The target is the SCP2 domain-containing protein from Pseudomonadota.

Target sequence: MKLAFASAAWVDEARRVLEDLVSTRGEAGRKFSVCERFTTAPTDVAPSGTAAWHFRIDGKSVTVGAGEIGDADVQITADYRATLPAARLVYTREILAARATQRAAAPPPGIKGDMTKAPPYLVELHNRLALVTV

Starting minibinder, the first working design: MKKELLEELKDELIDAVYENFEKDLKDVLKKLLEIYEKKDKEGEFIEAFKELFYNIFGGGSPIFNPNYYIIENILKSNDPEESKKKIKKIIE

Predicted starting complex, target first:
């Protein structure tokens, strides 16, 4: 039932979620692609030590795969272990409101590219995956 | 600077970023523009708002939230006139 973060099974679930979001909310003519790399990954998730995956949105279609692509619009690099708590956290209004009085915690990821161009429906991707991530 | 305004903005900020609503983004930005235009205490309020913003979202949006980065780009600027120009483009 639970899927190891950024594992092959996790990427397969991310594909299912993205296919649903993009087919129902995608906009004709809009293209956007992302490549994510998570360093210091456990060897049972990524034998090389880096877990990577990517997606390419084209209108109401999306392709998703394991591994890096060099030509994505946005390239994200983050530490696997530093990212895992957030990857497992379903963000709710209550959790976000409670954080208003706490100090900031984890360092930000390295991001290359323009995230302001992301299709707005991708916000749902995180919470759907967090429900099943370990 | 008034804590009451920050409390009003907290819920609108969460809606603007987490729900990614354009209306709530514009409402937050209109209030920020008012602060930038007053000049007397803009720095104190802007720093408090930055603290609130980064506390809630941890210095980075959970995956792929454009409104987070729109607001962050405005807050990173060291030039209030640049910030005002960016806000006006989005509101208009």
């Amino acid at each position: 039932m639970k899927l190891a973060f950024a594992s092959a099974a996790w990427v397969d679930e991310a594909r299912r979620v993205l296919e649903d979001l993009v087919s129902t909310r995608g906009e004709a003519g809009r293209k956007f692609s992302v490549c994510e790399r998570f360093t210091t990954a456990p060897t049972d998730v990524a034998p090389s030590g880096t877990a990577a995956w990517h997606f390419r949105i084209d209108g109401k279609s999306v392709t998703v795969g394991a591994g890096e692509i060099g030509d994505a619009d946005v390239q994200i690099t983050a530490d696997y272990r530093a990212t895992l708590p957030a990857a497992r956290l379903v963000y709710t209004r209550e959790i976000l409101a409670a954080r208003a009085t706490q100090r900031a915690a984890a360092p930000p990821p390295g991001i290359k590219g323009d995230m302001t161009k992301a299709p707005p429906y991708l916000v749902e991707l995180h919470n759907r995956l967090a429900l099943v991530t370990v | 600077m008034k804590k009451e305004l920050l409390e009003e903005l907290k819920d609108e900020l969460i809606d603007a970023v987490y729900e990614n609503f354009e209306k709530d983004l514009k409402d937050v930005l209109k209030k920020l523009l008012e602060i930038y235009e007053k000049k007397d205490k803009e720095g104190e309020f802007i720093e408090a708002f930055k603290e609130l913003f980064y506390n809630i979202f941890g210095g980075g949006s959970p995956i792929f939230n454009p409104n987070y980065y729109i607001i962050e780009n405005i807050l990173k600027s060291n030039d209030p006139e640049e910030s005002k120009k960016k806000i006006k483009k989005i509101i208009e």

Every structure and every outcome here is computed, with a model's score of the interface standing in for binding; nothing has been measured.

Does combining N20G, F21E and E72Y leave predicted binding unchanged? In the working design, N20 sits in the loop after the binder's first helix and only grazes the target's P120. F21, next to it, and E72, in helix 4, have no lasting contact with the target. No, predicted binding goes down, so the working design stays as it was. Y72 now reaches the target's P108, but elsewhere N55 loses a side-chain hydrogen bond to the backbone of A100, F64 loses M115 and P66 loses T116. Those losses may outweigh one new aromatic contact, though the three substitutions can't be separated here.

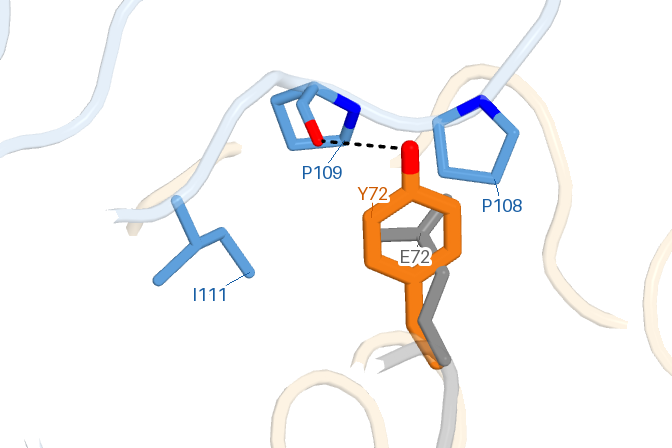
E72Y, with the old side chain in gray, the new one in orange and the target's P108, P109 and I111 in blue. Here and below, any dashes link polar atoms that lie close in one sampled model; the discussion ignores those that don't recur across predictions.

What does E92S do to predicted affinity for the target? E92 is the binder's last residue, and it touches nothing on the target. The substitution leaves predicted affinity about unchanged, and the working design is kept. S92 makes no contact either. Removing a charge this far from the interface probably matters little.

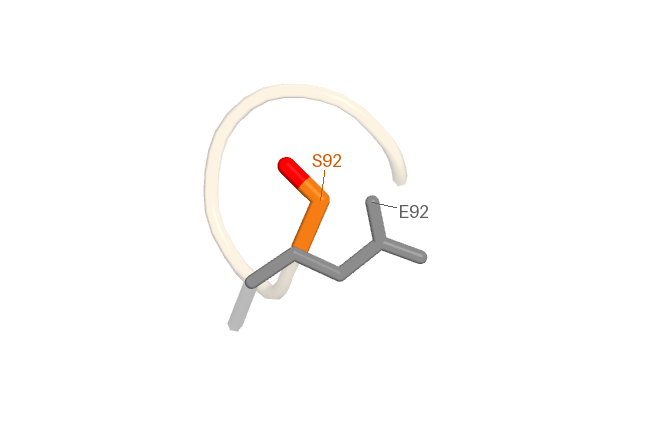
E92S at the end of the binder, with no target residue close enough to be drawn.

Quick sanity check on S61P: predicted gain, loss or wash? S61 lies in the loop between helices 3 and 4, without a steady partner on the target. A wash, by the model's estimate, so the substitution is not carried forward. P61 brushes the target's Y91 and P108, and nearby F64 adds a contact with I76. Proline offers a little more nonpolar surface than serine, but these light touches seem too small to shift the prediction.

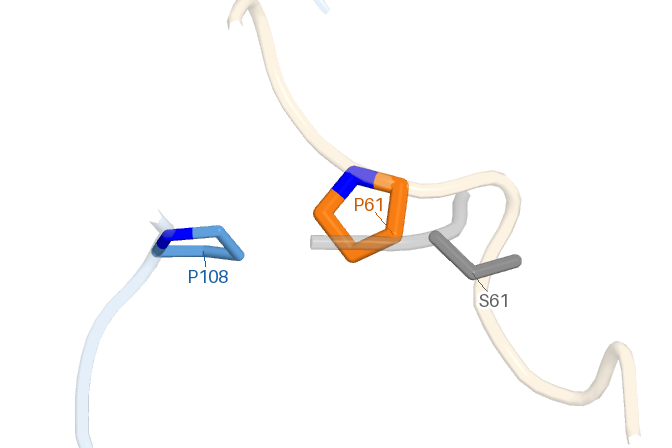
S61P near the target's P108.

Does the variant with E8K, N20G and S61P hold on to the target more tightly? E8, in helix 1, and S61 have no lasting target contact in the working design, and N20 just grazes P120. Seemingly not; its predicted grip stays similar, and the working design remains. K8 still touches nothing and G20 loses P120, while P61 now rests against T83, A86 and H126. F64 also gains a backbone-to-backbone hydrogen bond with V123. The new contacts at P61 may be offset by what is lost at position 20, but the combination can't show that.

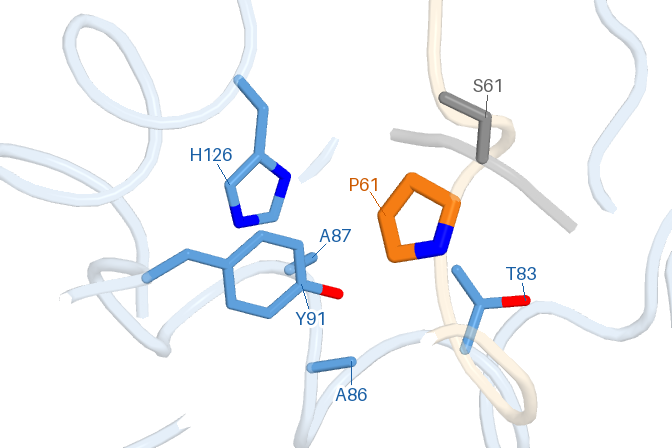
S61P beside the target's T83, A86, A87, Y91 and H126.

Tighter or looser predicted binding after K10L, D15W and N65W? K10 and D15 are both in helix 1: K10 lies against the target's A100, and D15 forms a salt bridge with R93. N65, in the loop before helix 4, touches V123. Looser, the model suggests, and the working design is unchanged. The model finds no placement it trusts, so new contacts can't be read. One likely cost is at D15, since tryptophan has no negative charge to pair with R93.

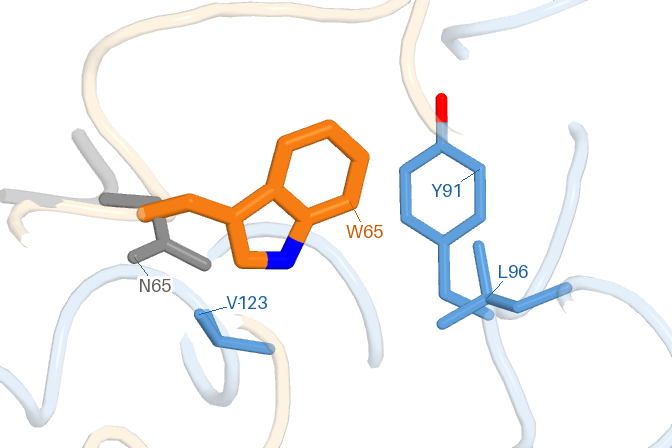
N65W with the target's Y91, L96 and V123.

Does the trio K10N, N55H and F64M leave predicted binding unchanged? K10 still rests on A100. N55, in helix 3, uses its side chain to hydrogen-bond to the backbone of A100 and Q102. F64, in the loop before helix 4, sits among V34, F55, M115, L122 and L125. No, predicted binding goes down by a large margin, and the working design stands. Again there is no reliable placement to inspect. F64M may contribute, because methionine gives up an aromatic ring amid largely nonpolar neighbors, but the blame can't be assigned.

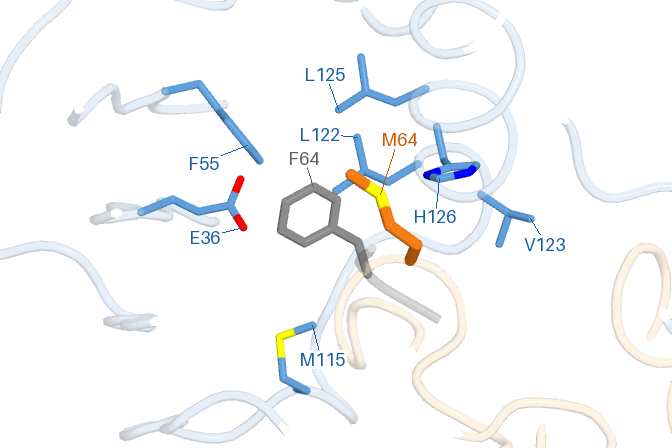
F64M among target residues including F55, M115, L122, V123 and L125.

What do K10V, D11N and I14E together do to predicted affinity for the target? All three positions are in helix 1. K10 touches A100, D11 has no steady partner, and I14 lies against L96 and A97. They lower it sharply, so none is carried forward. The variant has no dependable modelled placement. I14E is a plausible source of trouble, since it puts a charged side chain where the target offers nonpolar L96 and A97.

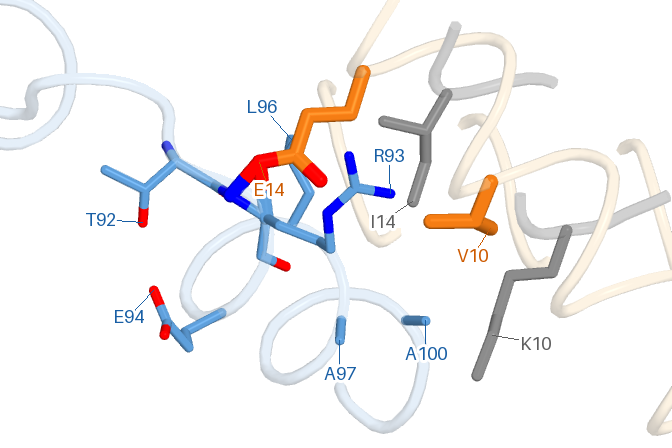
I14E and K10V near the target's R93, L96, A97 and A100.

Quick sanity check on S61P, N65S and K85E: predicted gain, loss or wash? S61 lacks a steady target contact, N65 touches V123, and K85, in helix 5, is away from the interface. A predicted gain, and a plain one: this variant becomes the working design. P61 settles against T83, A86, A87 and H126, while S65 meets V123 only lightly and E85 touches nothing. F64 gains I76 and a backbone-to-backbone hydrogen bond with V123. The added nonpolar contact may help, but S61P alone came out about even, so the credit belongs to the set.

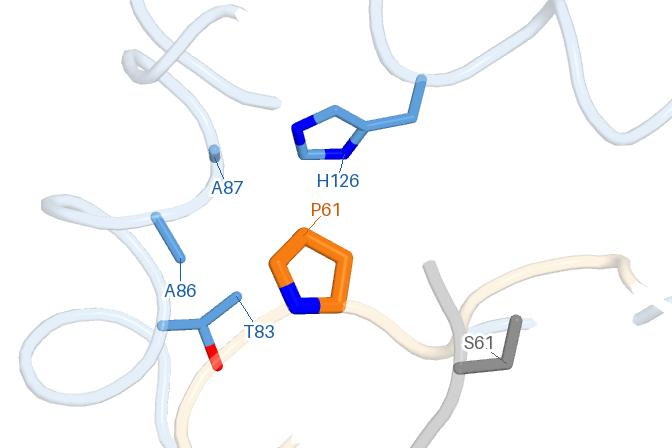
S61P beside the target's T83, A86, A87 and H126.

Does the variant with I14W, G58W and G60Y hold on to the target more tightly? I14 covers L96 and A97. G58, in the loop after helix 3, makes a backbone hydrogen bond to R99, and its neighbor G60 skims T83, A86 and P109. Seemingly not; its predicted grip loosens, and the working design stays. W14 now meets Y91, T92, R93 and L96, and Y60 meets A86, L89, Y91, L96 and R99. Yet the whole pose shifts: W58 has no steady contact, K10 and N55 leave A100, and both G58's and I56's backbone hydrogen bonds to R99 disappear. Such bulky side chains probably don't fit without moving the binder.

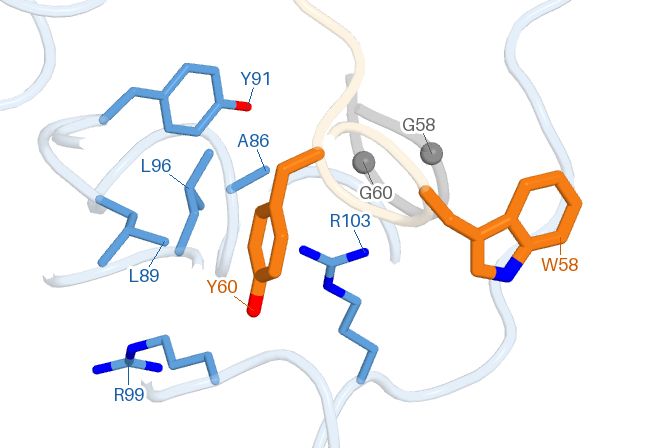
G60Y and G58W with the target's A86, L89, Y91, L96, R99 and R103.

Tighter or looser predicted binding after N20W, N55Y and I56H? N20 grazes P120. In helix 3, N55 hydrogen-bonds through its side chain to the backbone of A100 and also touches Q102, while I56 lies against L96 and A100 and adds a backbone hydrogen bond to R99. Much looser, according to the model, so the working design is retained. No trustworthy placement emerges. I56H may be part of the problem, as histidine is more polar than isoleucine and would face nonpolar L96 and A100.

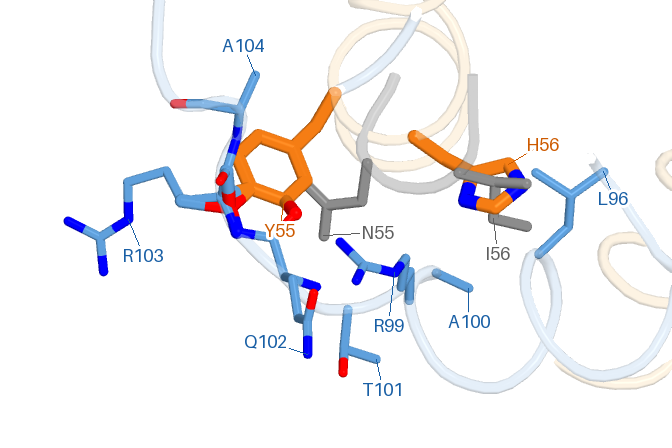
N55Y and I56H around the target's L96, R99, A100, Q102 and A104.

Does the combination of D11N, I14V and Y69M leave predicted binding unchanged? In this working design, D11 forms a salt bridge with R93, I14 touches L96 and A97, and Y69, in helix 4, rests against I111 and M115. No, predicted binding goes down, and by a lot; nothing is carried forward. The new contacts can't be read with any confidence. Asparagine is uncharged, so losing the pairing with R93 is one possible reason, though the other two changes could matter as much.

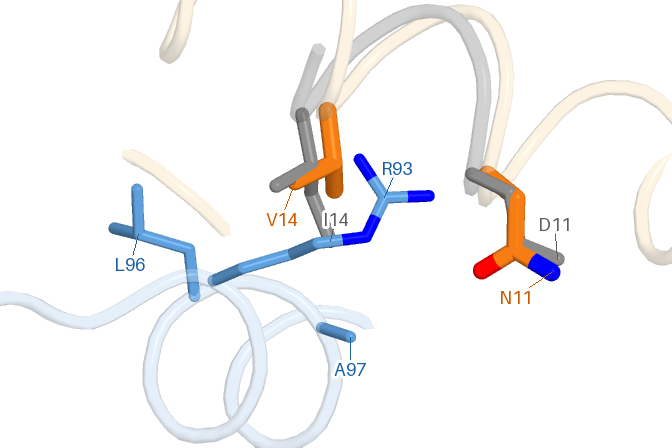
I14V and D11N near the target's R93, L96 and A97.

What does F21E do to predicted affinity for the target? F21 is in the loop after helix 1 and has no lasting target contact. The substitution raises it, by a plain margin, and becomes part of the working design. E21 doesn't touch the target either. Around it, N20 now rests on P120, N55 adds a side-chain hydrogen bond to the backbone of A104, and F57 reaches Y91, while I14 loses A97 and P61 loses H126. The contacts offer no direct explanation; those indirect shifts may play a part.

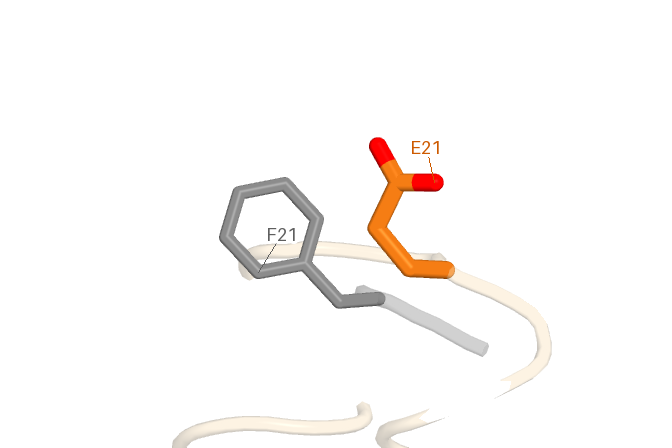
F21E in the loop after helix 1, with no target residue close enough to be drawn.

Quick sanity check on I63L, F64E and P66E: predicted gain, loss or wash? I63 touches V123. F64 sits among V34, F55, I76, M115, L122 and L125, and its backbone hydrogen-bonds to that of V123. P66, at helix 4, lies against T116 and P120. A large predicted loss, leaving the working design in place. The model offers no firm placement. F64E likely hurts by bringing a negative charge to a strongly nonpolar patch, but P66E adds another charge, and the two weren't tested apart.

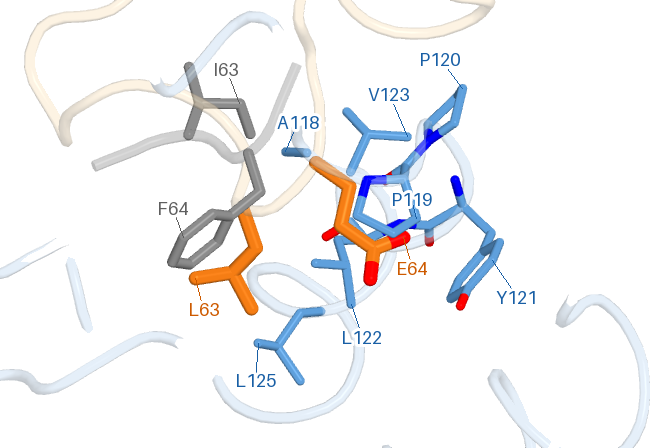
F64E and I63L near the target's P119, P120, L122, V123 and L125.

Does the variant with N20G, D24G and L52I hold on to the target more tightly? N20 now rests on P120, D24 in helix 2 has no steady target contact, and L52 in helix 3 lies against A100. Seemingly not; its predicted grip loosens, and the working design is kept. G20 and I52 each retain only a light touch on their old partners, and G24 has none. F57 also loses Y91 and P62 loses I111, despite I14 regaining A97 and P61 regaining H126. Glycine's missing side chain may explain the weaker contact at position 20; the drop as a whole is shared.

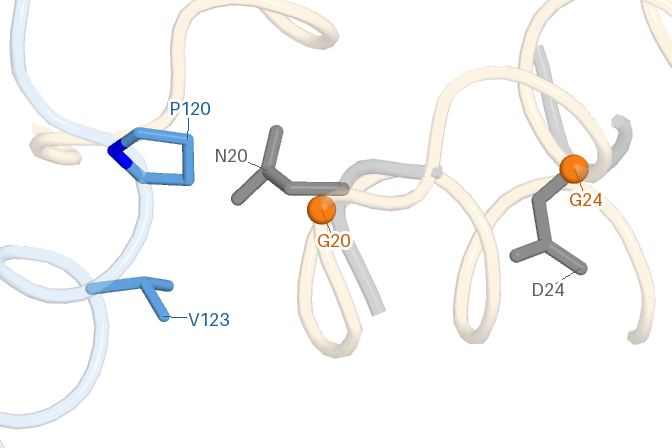
N20G and D24G near the target's P120 and V123.

Tighter or looser predicted binding after D15M, F57W and P62Q? D15 holds its salt bridge with R93. In the loop after helix 3, F57 touches Y91 and L96, and P62 touches I76, P109 and I111. Much looser in the model's view, so the working design doesn't change. M15 still lies against R93, W57 keeps Y91 but loses L96, and Q62 swaps P109 and I111 for M115 while keeping I76. Methionine can touch R93 but can't pair with its charge, which may be one cost among several.

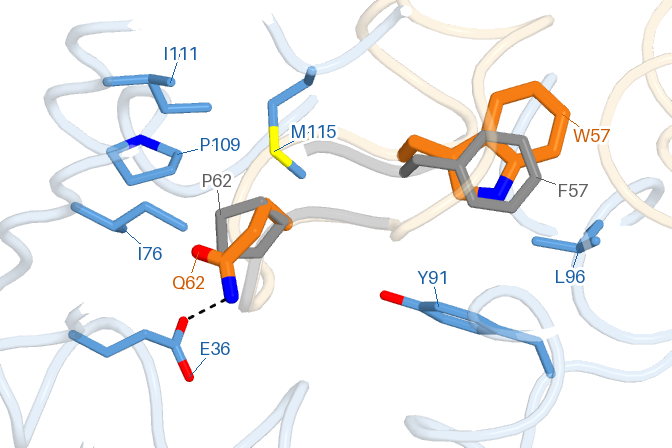
P62Q and F57W with the target's I76, Y91, L96, P109, I111 and M115.

Does N20G, by itself, leave predicted binding unchanged? N20's contact in the working design is with P120. No, predicted binding goes down plainly, and N20 is kept. G20 has no steady partner. P62 also loses I111 and I63 loses V123, while I14 picks up A97. With no side chain, glycine has little to offer P120, a likely part of the loss.

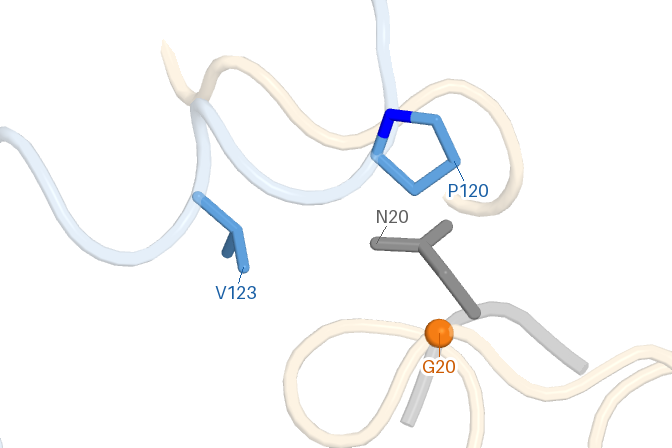
N20G near the target's P120 and V123.

What does E72Y alone do to predicted affinity for the target? E72 faces no steady target partner from helix 4. The substitution lowers it by a large margin, and E72 stays. Y72 finds no lasting contact, and the only listed change elsewhere is that P61 regains H126. The contacts don't explain so large a drop.

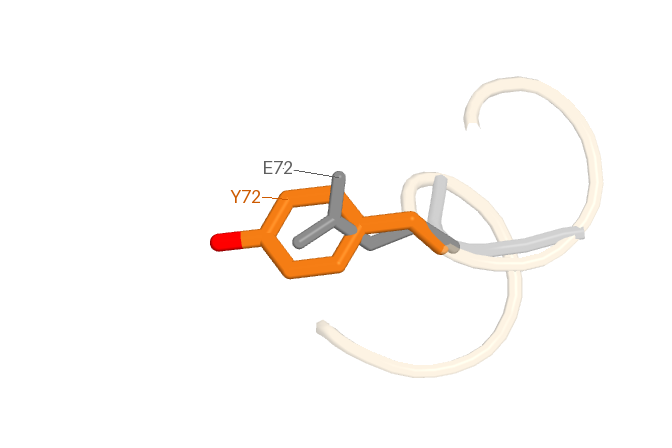
E72Y in helix 4, with no target residue close enough to be drawn.

Quick sanity check on F45L: predicted gain, loss or wash? F45 is in helix 3 and doesn't touch the target. A large predicted loss, so F45 remains in the working design. L45 doesn't touch the target either, but N55 loses its hydrogen bond to the backbone of A104, and F57 loses both Y91 and L96. I14 regains A97, and N20 gains a side-chain hydrogen bond to the backbone of P120. Leucine is smaller and not aromatic, so it may support the binder's own fold less well.

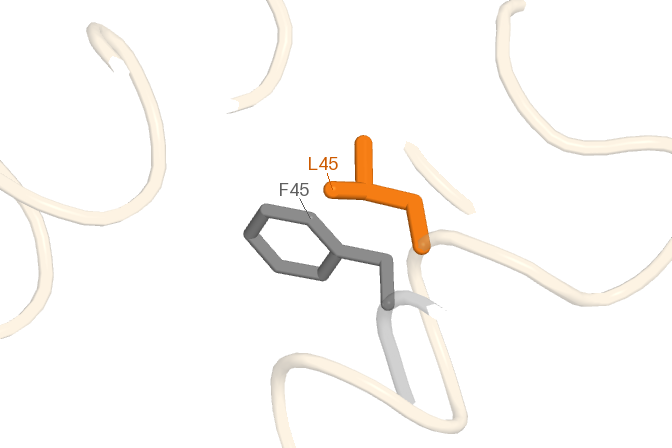
F45L in helix 3, with no target residue close enough to be drawn.

Does the S65A variant hold on to the target more tightly? S65, in the loop before helix 4, touches V123 only lightly. Seemingly not; its predicted grip loosens, and S65 is kept. A65 actually makes a firmer contact with V123, and I14 regains A97. But K10 loses A97, Y18 loses V123 and N20 loses P120. Alanine lacks serine's polar hydroxyl, which may matter here, though the contacts don't prove it.

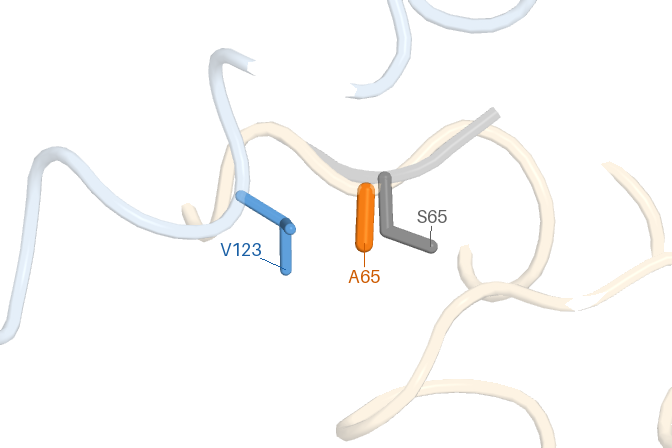
S65A beside the target's V123.

The best design overall is therefore the working design that carries S61P, N65S, K85E and F21E. It is predicted to bind far better than the starting design, and its modelled interface is a confident one.

Final sequence: MKKELLEELKDELIDAVYENEEKDLKDVLKKLLEIYEKKDKEGEFIEAFKELFYNIFGGGPPIFSPNYYIIENILKSNDPEESKEKIKKIIE

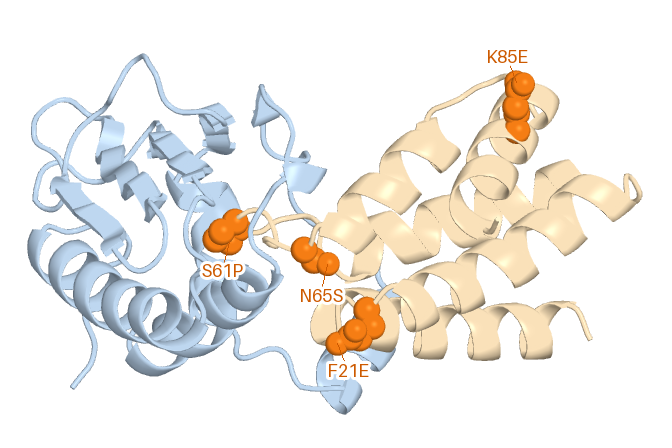
The whole final complex, target in pale blue and binder in pale orange, with the side chains at F21E, S61P, N65S and K85E as orange spheres.

What does this target want from a binder? The predictions favor a nonpolar core around F64, which meets V34, F55, I76, M115, L122 and L125. A large aromatic side chain suits that patch; the variants with methionine or glutamate there fare far worse, though always alongside other changes. Nearby, P62, I63, P66, Y69 and I70 extend the mostly nonpolar contact, and P61 adds T83, A86 and A87.

Helix 1 needs a mix. I14 offers L96 a medium-sized nonpolar side chain, and the sets containing glutamate, valine or tryptophan there all lose ground. D15 offers R93 a negative charge, and both sets that remove it do worse. K10 lies along A97 and A100, and no set that replaces it does well. In helix 3, N55 brings a polar side chain to the backbone of A100, Q102 and A104, while L52 and I56 supply nonpolar contact. The backbones of I56 and G58 both hydrogen-bond to R99, a good reason to be wary of bulk at G58.

The clearest single-substitution lessons are to keep N20, which meets P120, and to keep a small polar serine at position 65. Two others come from outside the contact surface: F45 and E72 touch nothing on the target, yet changing either is predicted to cost a great deal, while F21E helps without touching it. So avoid charge in the nonpolar patch, avoid large side chains that push the binder out of place, and don't assume that more contact means a better prediction, or that a residue away from the interface is free to change.